# Fitting an antibody to the carrier domain of nscA

A small, acidic protein poses a chemical problem: its carboxylates are costly to pull out of water, and its exposed nonpolar patches offer limited room for a grip. Here the target is the carrier domain of the non-reducing polyketide synthase nscA from Arthroderma otae, and the binder is an antibody Fv.

Target sequence: DPMDNMVSQCLRLMARETGLEVEALTGDASFVQLGVDSLMSLVLSEKFRAELGVEIKSSLFLECPTIGEMTAWIEEYC

Starting design: VH: EVQLQESGPSLVKPSQTLSLTCSVTGDSVTRGSWSWIRKFPGNKLEYMGYINYNGNTNYHPSLKSRISITRDTSKNQYYLQLNSVTTEDTATYYCARGYGKYWGQGTSVTVSS VL: DIVLTQSPATLSVTPGDSVSLSCRASQSVLFLLHWYQQKSHESPRLLIKYASTLESGIPSRFSGSGSGTDFTLSINSVETEDFGMYFCQQLWGEGITFGGGTKLEIK

Co-folded model of the target and the binder:
Amino acid sequence: DPMDNMVSQCLRLMARETGLEVEALTGDASFVQLGVDSLMSLVLSEKFRAELGVEIKSSLFLECPTIGEMTAWIEEYC
Amino acid sequence: EVQLQESGPSLVKPSQTLSLTCSVTGDSVTRGSWSWIRKFPGNKLEYMGYINYNGNTNYHPSLKSRISITRDTSKNQYYLQLNSVTTEDTATYYCARGYGKYWGQGTSVTVSS
Amino acid sequence: DIVLTQSPATLSVTPGDSVSLSCRASQSVLFLLHWYQQKSHESPRLLIKYASTLESGIPSRFSGSGSGTDFTLSINSVETEDFGMYFCQQLWGEGITFGGGTKLEIK
Repeated sequence: DPMDNMVSQCLRLMARETGLEVEALTGDASFVQLGVDSLMSLVLSEKFRAELGVEIKSSLFLECPTIGEMTAWIEEYC
Repeated sequence: EVQLQESGPSLVKPSQTLSLTCSVTGDSVTRGSWSWIRKFPGNKLEYMGYINYNGNTNYHPSLKSRISITRDTSKNQYYLQLNSVTTEDTATYYCARGYGKYWGQGTSVTVSS
Repeated sequence: DIVLTQSPATLSVTPGDSVSLSCRASQSVLFLLHWYQQKSHESPRLLIKYASTLESGIPSRFSGSGSGTDFTLSINSVETEDFGMYFCQQLWGEGITFGGGTKLEIK
């Protein structure tokens, strides 16, 4: 049971679900550019809850349109 | 303004349990994550572990058998317990918000017979 | 276990000099690297988050760059209050780890 922080766990899950290499998830990368549409947002939200126990609403991807903004949000609230 | 303050003994004998308290003001310990970090003599920092908003914990693997982080939401405090200490646990202990956004002032703990 | 190696161990400079501090990771940590300053008798202070984002309240003479394995903290025109220890911290790999630090001291 390695000590992973919540941000790194979320990024690994995102890479898995989107099929992207984790290296593509740079802080400036926007979810639009990464191909995270409304359907993928719902999938990610459910996976965060089911696998990581983190309550992240799909609306987060609109409120925090980049990876950097999402990680800052996760660090603040989770 | 979020503020963190460590309290606890400055001297602990080997084989005993080190118990520290972090008192938090300006935010709730039920929001975000709250960590313990220590600085050894020689300026070496070690991230010991944290407790999340939902009460889940995560610990450094080398400490996992003897560390416990808990909280009391009614007092807005969280705690470190480190069992079976040795002189190698001598350090300045900090409580911190998240991975180091805000830090307490630190409390020096010496493990000595 | 990701090791962060900071160099130089000590950097002696005169106020007004511009300097760069290095942090090298034993494997990629993507952009998940923070920089901290710790002055004598003070707690660490977050300077740069996620490789390049300046923390609120930190003077603009501080900047960060890099990704993957090679990261740099730059201080443009060092001021007397900047002397102290600087640490990098990675948040990607198993276990959060810190570098060994660079001491910035007056020449």

Numbering runs sequentially along each chain, not by an antibody scheme. Every structure and outcome here is a computed prediction, untested by experiment. Each round edits the parent, the best design so far.

## Round 1: heavy-chain G32I

Heavy-chain G32I brings a large loss of predicted affinity. In the parent, this CDR-H1 glycine hydrogen-bonds backbone to backbone with target Y77. The variant has no reliable pose; a branched side chain may obstruct that close approach.

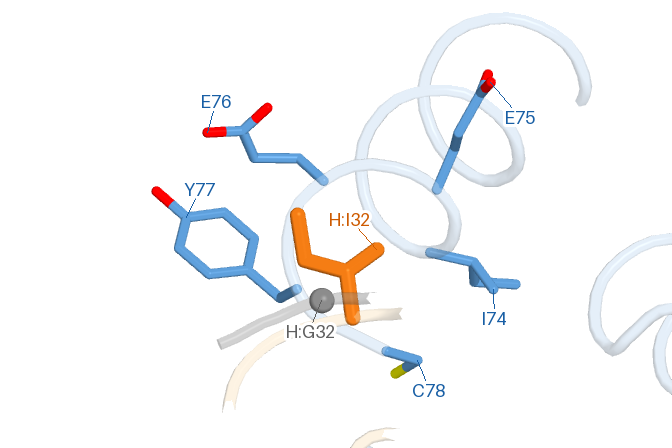
Heavy-chain G32I, laid onto the parent's pose near target E76 and Y77, with the old side chain gray, the new one orange and target residues blue. The close-ups each come from a single predicted structure, whose polar contacts are dashed; the discussion ignores those that don't recur across predictions.

## Round 2: light-chain L30Y and F31I

With light-chain L30Y and F31I, the binder is predicted to hold much more loosely. In the parent's CDR-L1, L30 rests against target V22 and E23, while F31 covers target L11, T26, G27 and I67. No convincing complex emerges, and either edit could spoil this fit.

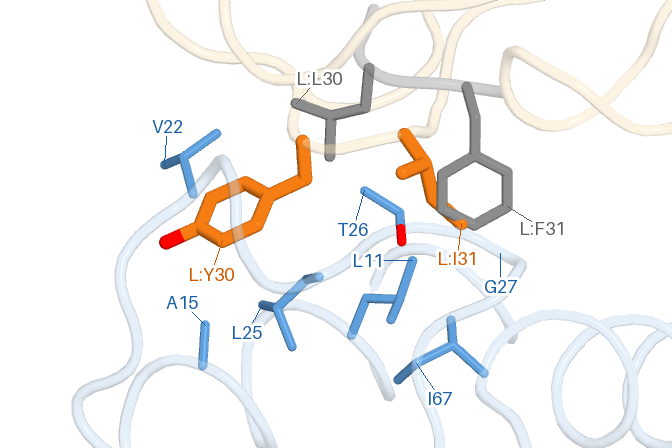
Light-chain L30Y and F31I near target L11, V22 and I67.

## Round 3: heavy-chain G32V and light-chain L30W

The model says heavy-chain G32V with light-chain L30W greatly weakens the interface. Both add bulk, beside target Y77 and V22 respectively. Crowding is plausible, but the pose is too uncertain to show it.

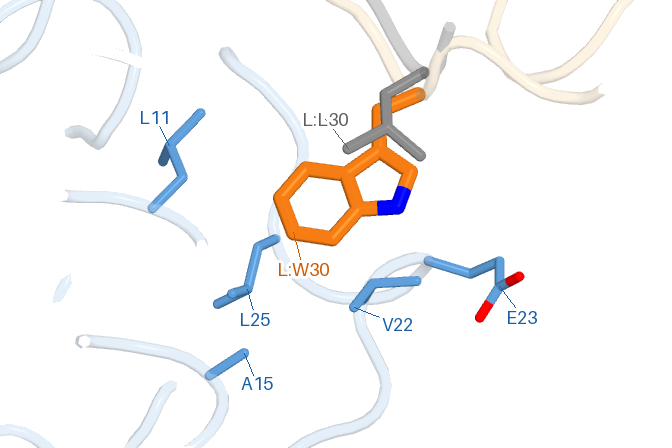
Light-chain L30W near target V22 and E23.

## Round 4: light-chain S52N and E94Y

Light-chain S52N with E94Y yields a gain in predicted affinity and becomes the parent. Position 52, in CDR-L2, makes no lasting contact either way. In CDR-L3, E94 only grazes target P2 and D4, whereas tyrosine lies against P2.

Trading a carboxylate near an acidic terminus for a ring plausibly helps, though neither edit is tested alone. Heavy-chain R31 loses its contacts with target E76 and Y77, while heavy-chain D27 no longer sits near the like charge of E76.

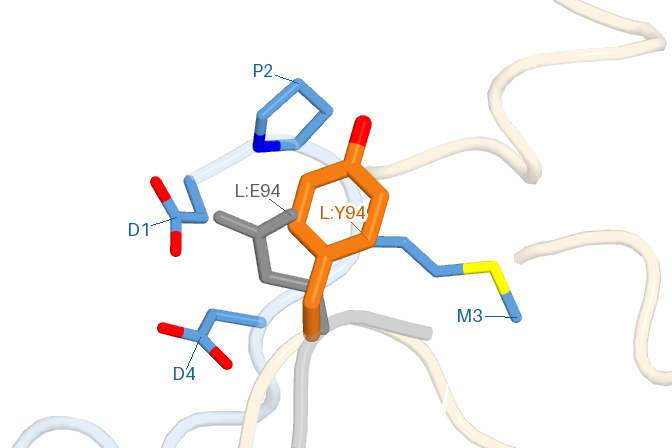
Light-chain E94Y beside target P2 and D4.

## Round 5: light-chain L30R and Y94V

Light-chain L30R with Y94V is expected to bind far more loosely. One edit puts a charge beside target V22 and E23; the other removes the ring from target P2. Without a dependable pose, their effects cannot be separated.

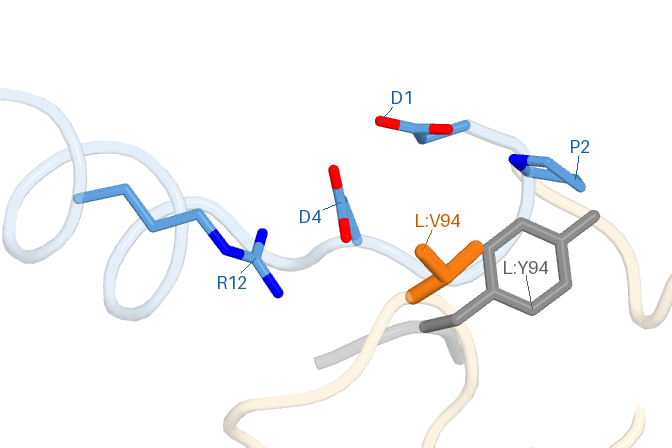
Light-chain Y94V near target P2 and D4.

## Round 6: heavy-chain S33Y and Y53H

In the model, heavy-chain S33Y with Y53H weakens the interface severely. The new Y33 reaches target E75, but light-chain Y50 loses its hydrogen bond there, suggesting competition. In CDR-H2, Y53 leans on target V54 and C78 and bonds to the E55 backbone; histidine merely brushes target G53 and C78.

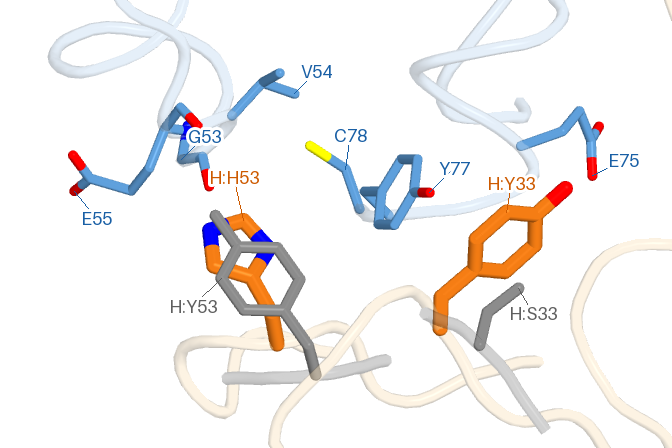
Heavy-chain S33Y and Y53H near target V54, E75 and C78.

## Round 7: light-chain W92T

Predicted affinity falls steeply with light-chain W92T. This CDR-L3 tryptophan spreads across target S8, L11, R12 and V22, whereas threonine makes only glancing contact. Since the edit stands alone, the broad indole appears to be an anchor.

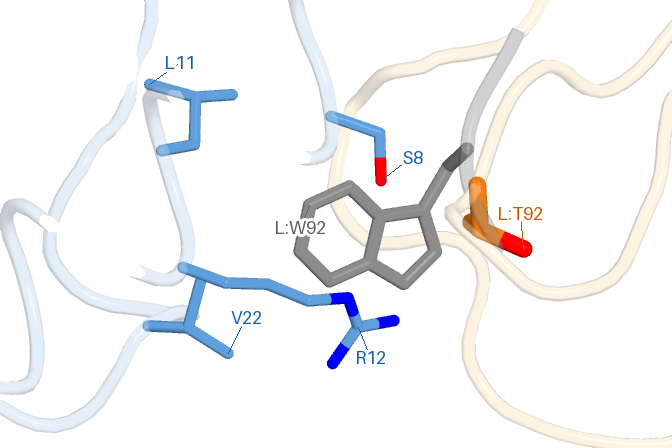
Light-chain W92T against target S8, L11, R12 and V22.

## Round 8: heavy-chain Y53W and light-chain G93S

Heavy-chain Y53W with light-chain G93S is predicted to bind more loosely. Tryptophan adds contact with target M6 and swaps the backbone bond from E55 to G53, while serine bonds to target R12. However, heavy-chain N54 and N58 lose their bonds to target G53 and D4, so the rearrangement may cost more than it returns.

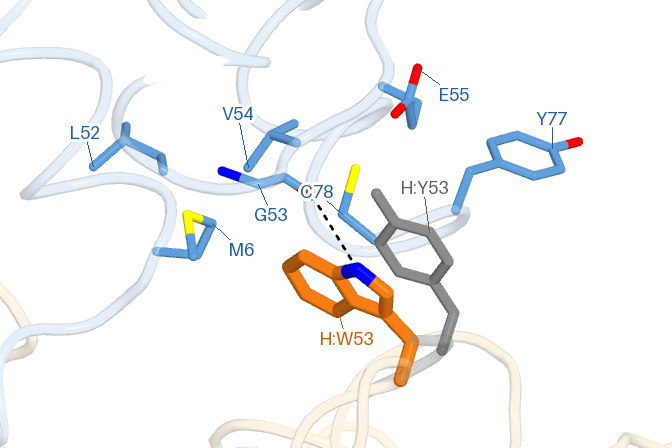
Heavy-chain Y53W among target M6, G53, V54 and C78.

## Round 9: heavy-chain N58K and light-chain F31I

According to the model, heavy-chain N58K with light-chain F31I badly weakens the interface, leaving no trustworthy pose. The parent's N58, in CDR-H2, touches target M3 and bonds to the D4 backbone. Both variants carrying F31I fare poorly, hinting that the ring matters, though each has another edit.

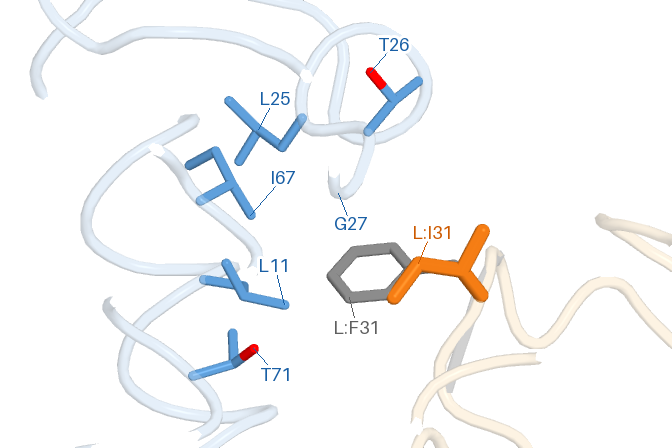
Light-chain F31I, laid onto the parent's pose near target L11, I67 and T71.

## Round 10: heavy-chain S33F and light-chain G93M

Heavy-chain S33F with light-chain G93M gives a large predicted affinity loss. The original residues scarcely reach the target, serine near C78 and glycine near D4 and R12. Those gaps may not accept bulky groups, but the variant's pose is unresolved.

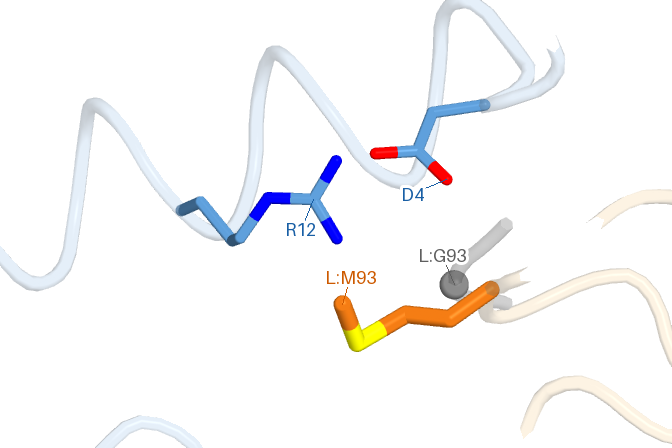
Light-chain G93M near target D4 and R12.

## Round 11: heavy-chain Y53N and light-chain W92Y

With heavy-chain Y53N and light-chain W92Y, computed binding is looser. Asparagine keeps target C78 but gives up V54 and E55. Tyrosine keeps target R12 and V22 but loses S8 and L11. Both smaller side chains cover less surface, a likely reason for the decline.

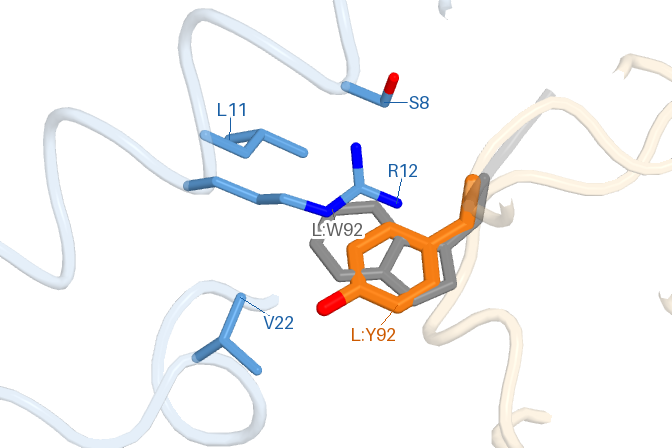
Light-chain W92Y beside target S8, L11, R12 and V22.

## Round 12: heavy-chain G98S

The model says heavy-chain G98S strengthens the interface, and it joins the parent. This CDR-H3 glycine has no stable contact, whereas serine hydrogen-bonds to the backbone of target E75. Light-chain I96 also settles against target N5. A small polar group seems to supply a bond without crowding its neighbours.

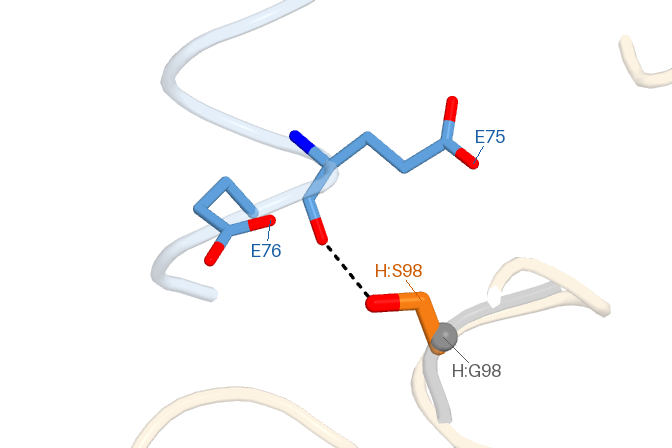
Heavy-chain G98S beside target E75 and E76.

## Round 13: heavy-chain K101D

Heavy-chain K101D sharply lowers predicted affinity. The CDR-H3 lysine forms a salt bridge with target E76; aspartate loses it, and heavy-chain R97 lets go of E76 too. Reversing the charge probably upsets the whole positive cluster around this glutamate.

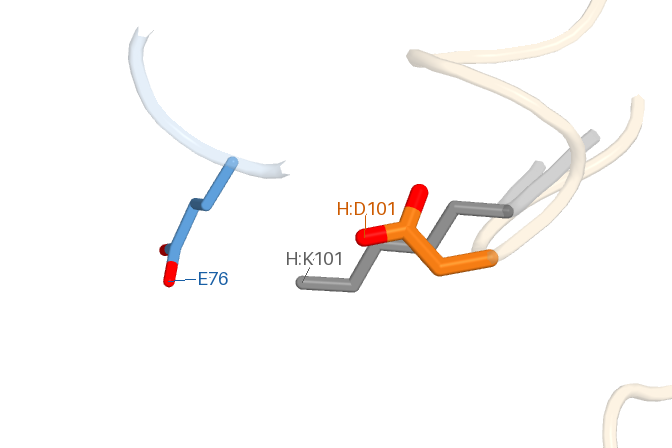
Heavy-chain K101D near target E76.

## Round 14: heavy-chain N58L and R97N

Heavy-chain N58L with R97N is expected to bind much less tightly. Leucine lies along target M3, D4 and N5 but loses the D4 backbone bond. Asparagine gives up arginine's salt bridge and backbone bond to target E76, and the bridge from heavy-chain K101 disappears too. Lost charge pairing is again the likely cost.

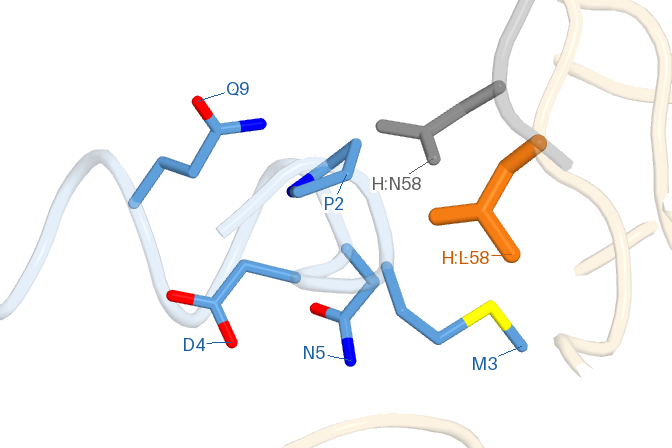
Heavy-chain N58L along target M3, D4 and N5.

## Round 15: heavy-chain Y53K and S98G

The modelled interface weakens greatly with heavy-chain Y53K and S98G. Lysine only skims target G53, abandoning V54, E55 and C78, while glycine forfeits the E75 backbone bond. Heavy-chain R97 also releases target E76. Undoing the helpful serine probably accounts for part of the loss.

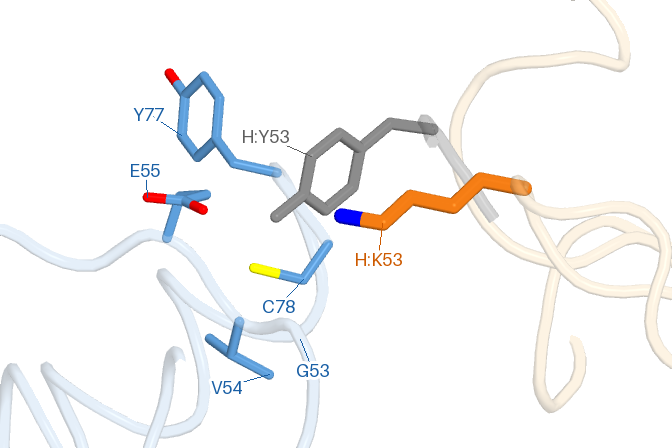
Heavy-chain Y53K near target V54, E55 and C78.

## Round 16: heavy-chain Y50I and light-chain Y94R

Heavy-chain Y50I with light-chain Y94R leaves predicted affinity about level, so the parent stays. Isoleucine, in CDR-H2, drops tyrosine's contact with target N5. Arginine trades contact with target P2 and D4 for a salt bridge to D1. A gain may offset a loss, or both edits may matter little.

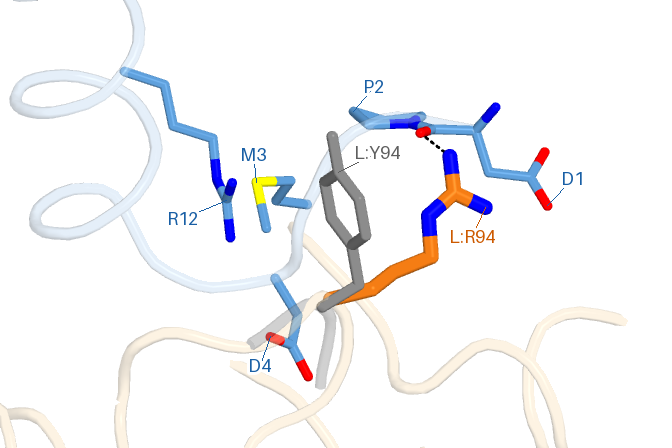
Light-chain Y94R near target D1, P2 and D4.

## Round 17: heavy-chain N58H and light-chain A51I

Heavy-chain N58H with light-chain A51I is predicted to bind more tightly, and both carry forward. Histidine rests against target D4, replacing asparagine's M3 contact and D4 backbone bond. Heavy-chain Y50 gains a bond to the target M6 backbone, and light-chain Y94 shifts to target M3.

The target's N-terminus may be better seated. Position 51, in CDR-L2, makes no lasting contact either way, but an indirect contribution remains possible.

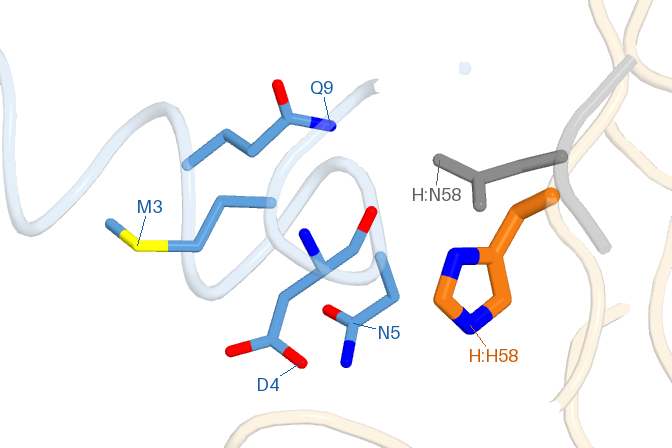
Heavy-chain N58H beside target M3, D4 and N5.

## Round 18: heavy-chain G32M and Y50D

The model has heavy-chain G32M with Y50D weakening the interface greatly. Methionine presses against target E76 and Y77, while heavy-chain R97 loses its backbone bond to E76. Aspartate abandons tyrosine's contacts with target N5 and M6 and adds negative charge near an acidic segment. Either edit could be responsible.

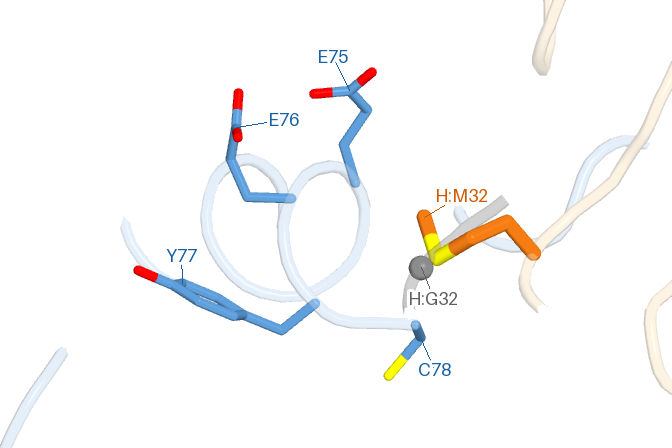
Heavy-chain G32M near target E76 and Y77.

## The resulting design

The best design combines heavy-chain N58H and G98S with light-chain A51I, S52N and E94Y. Its pose is confidently modelled, and its predicted binding is far better than the start's.

Final design: VH: EVQLQESGPSLVKPSQTLSLTCSVTGDSVTRGSWSWIRKFPGNKLEYMGYINYNGNTHYHPSLKSRISITRDTSKNQYYLQLNSVTTEDTATYYCARSYGKYWGQGTSVTVSS VL: DIVLTQSPATLSVTPGDSVSLSCRASQSVLFLLHWYQQKSHESPRLLIKYINTLESGIPSRFSGSGSGTDFTLSINSVETEDFGMYFCQQLWGYGITFGGGTKLEIK

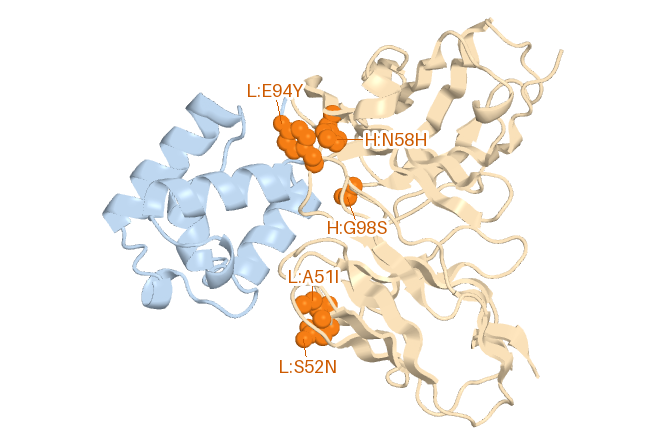
The whole final complex, with the target pale blue, the binder pale orange and side chains that differ from the start as orange spheres.

## What this target wants

The predictions favor positive charge at heavy-chain R97 and K101 facing target E76, with a small hydrogen-bond donor at heavy-chain 98 for the E75 backbone. Heavy-chain Y99 bridges target N5 and E75, and light-chain H34 and Y50 also bond to E75.

Around target L11 and V22, they favor the broad ring of light-chain W92 and, less certainly, light-chain L30 and F31. Heavy-chain Y53 outperforms its replacements beside target V54 and C78, though only in paired edits. The target's N-terminus appears more tolerant, with heavy-chain Y50 and H58 and light-chain Y94 the best combination tried.

The predictions argue against shrinking light-chain W92, removing positive charge near target E76, or enlarging heavy-chain G32. On weaker, paired evidence, they also discourage bulk at heavy-chain 33 and light-chain 30 and 93, and acidic side chains facing the target's N-terminus.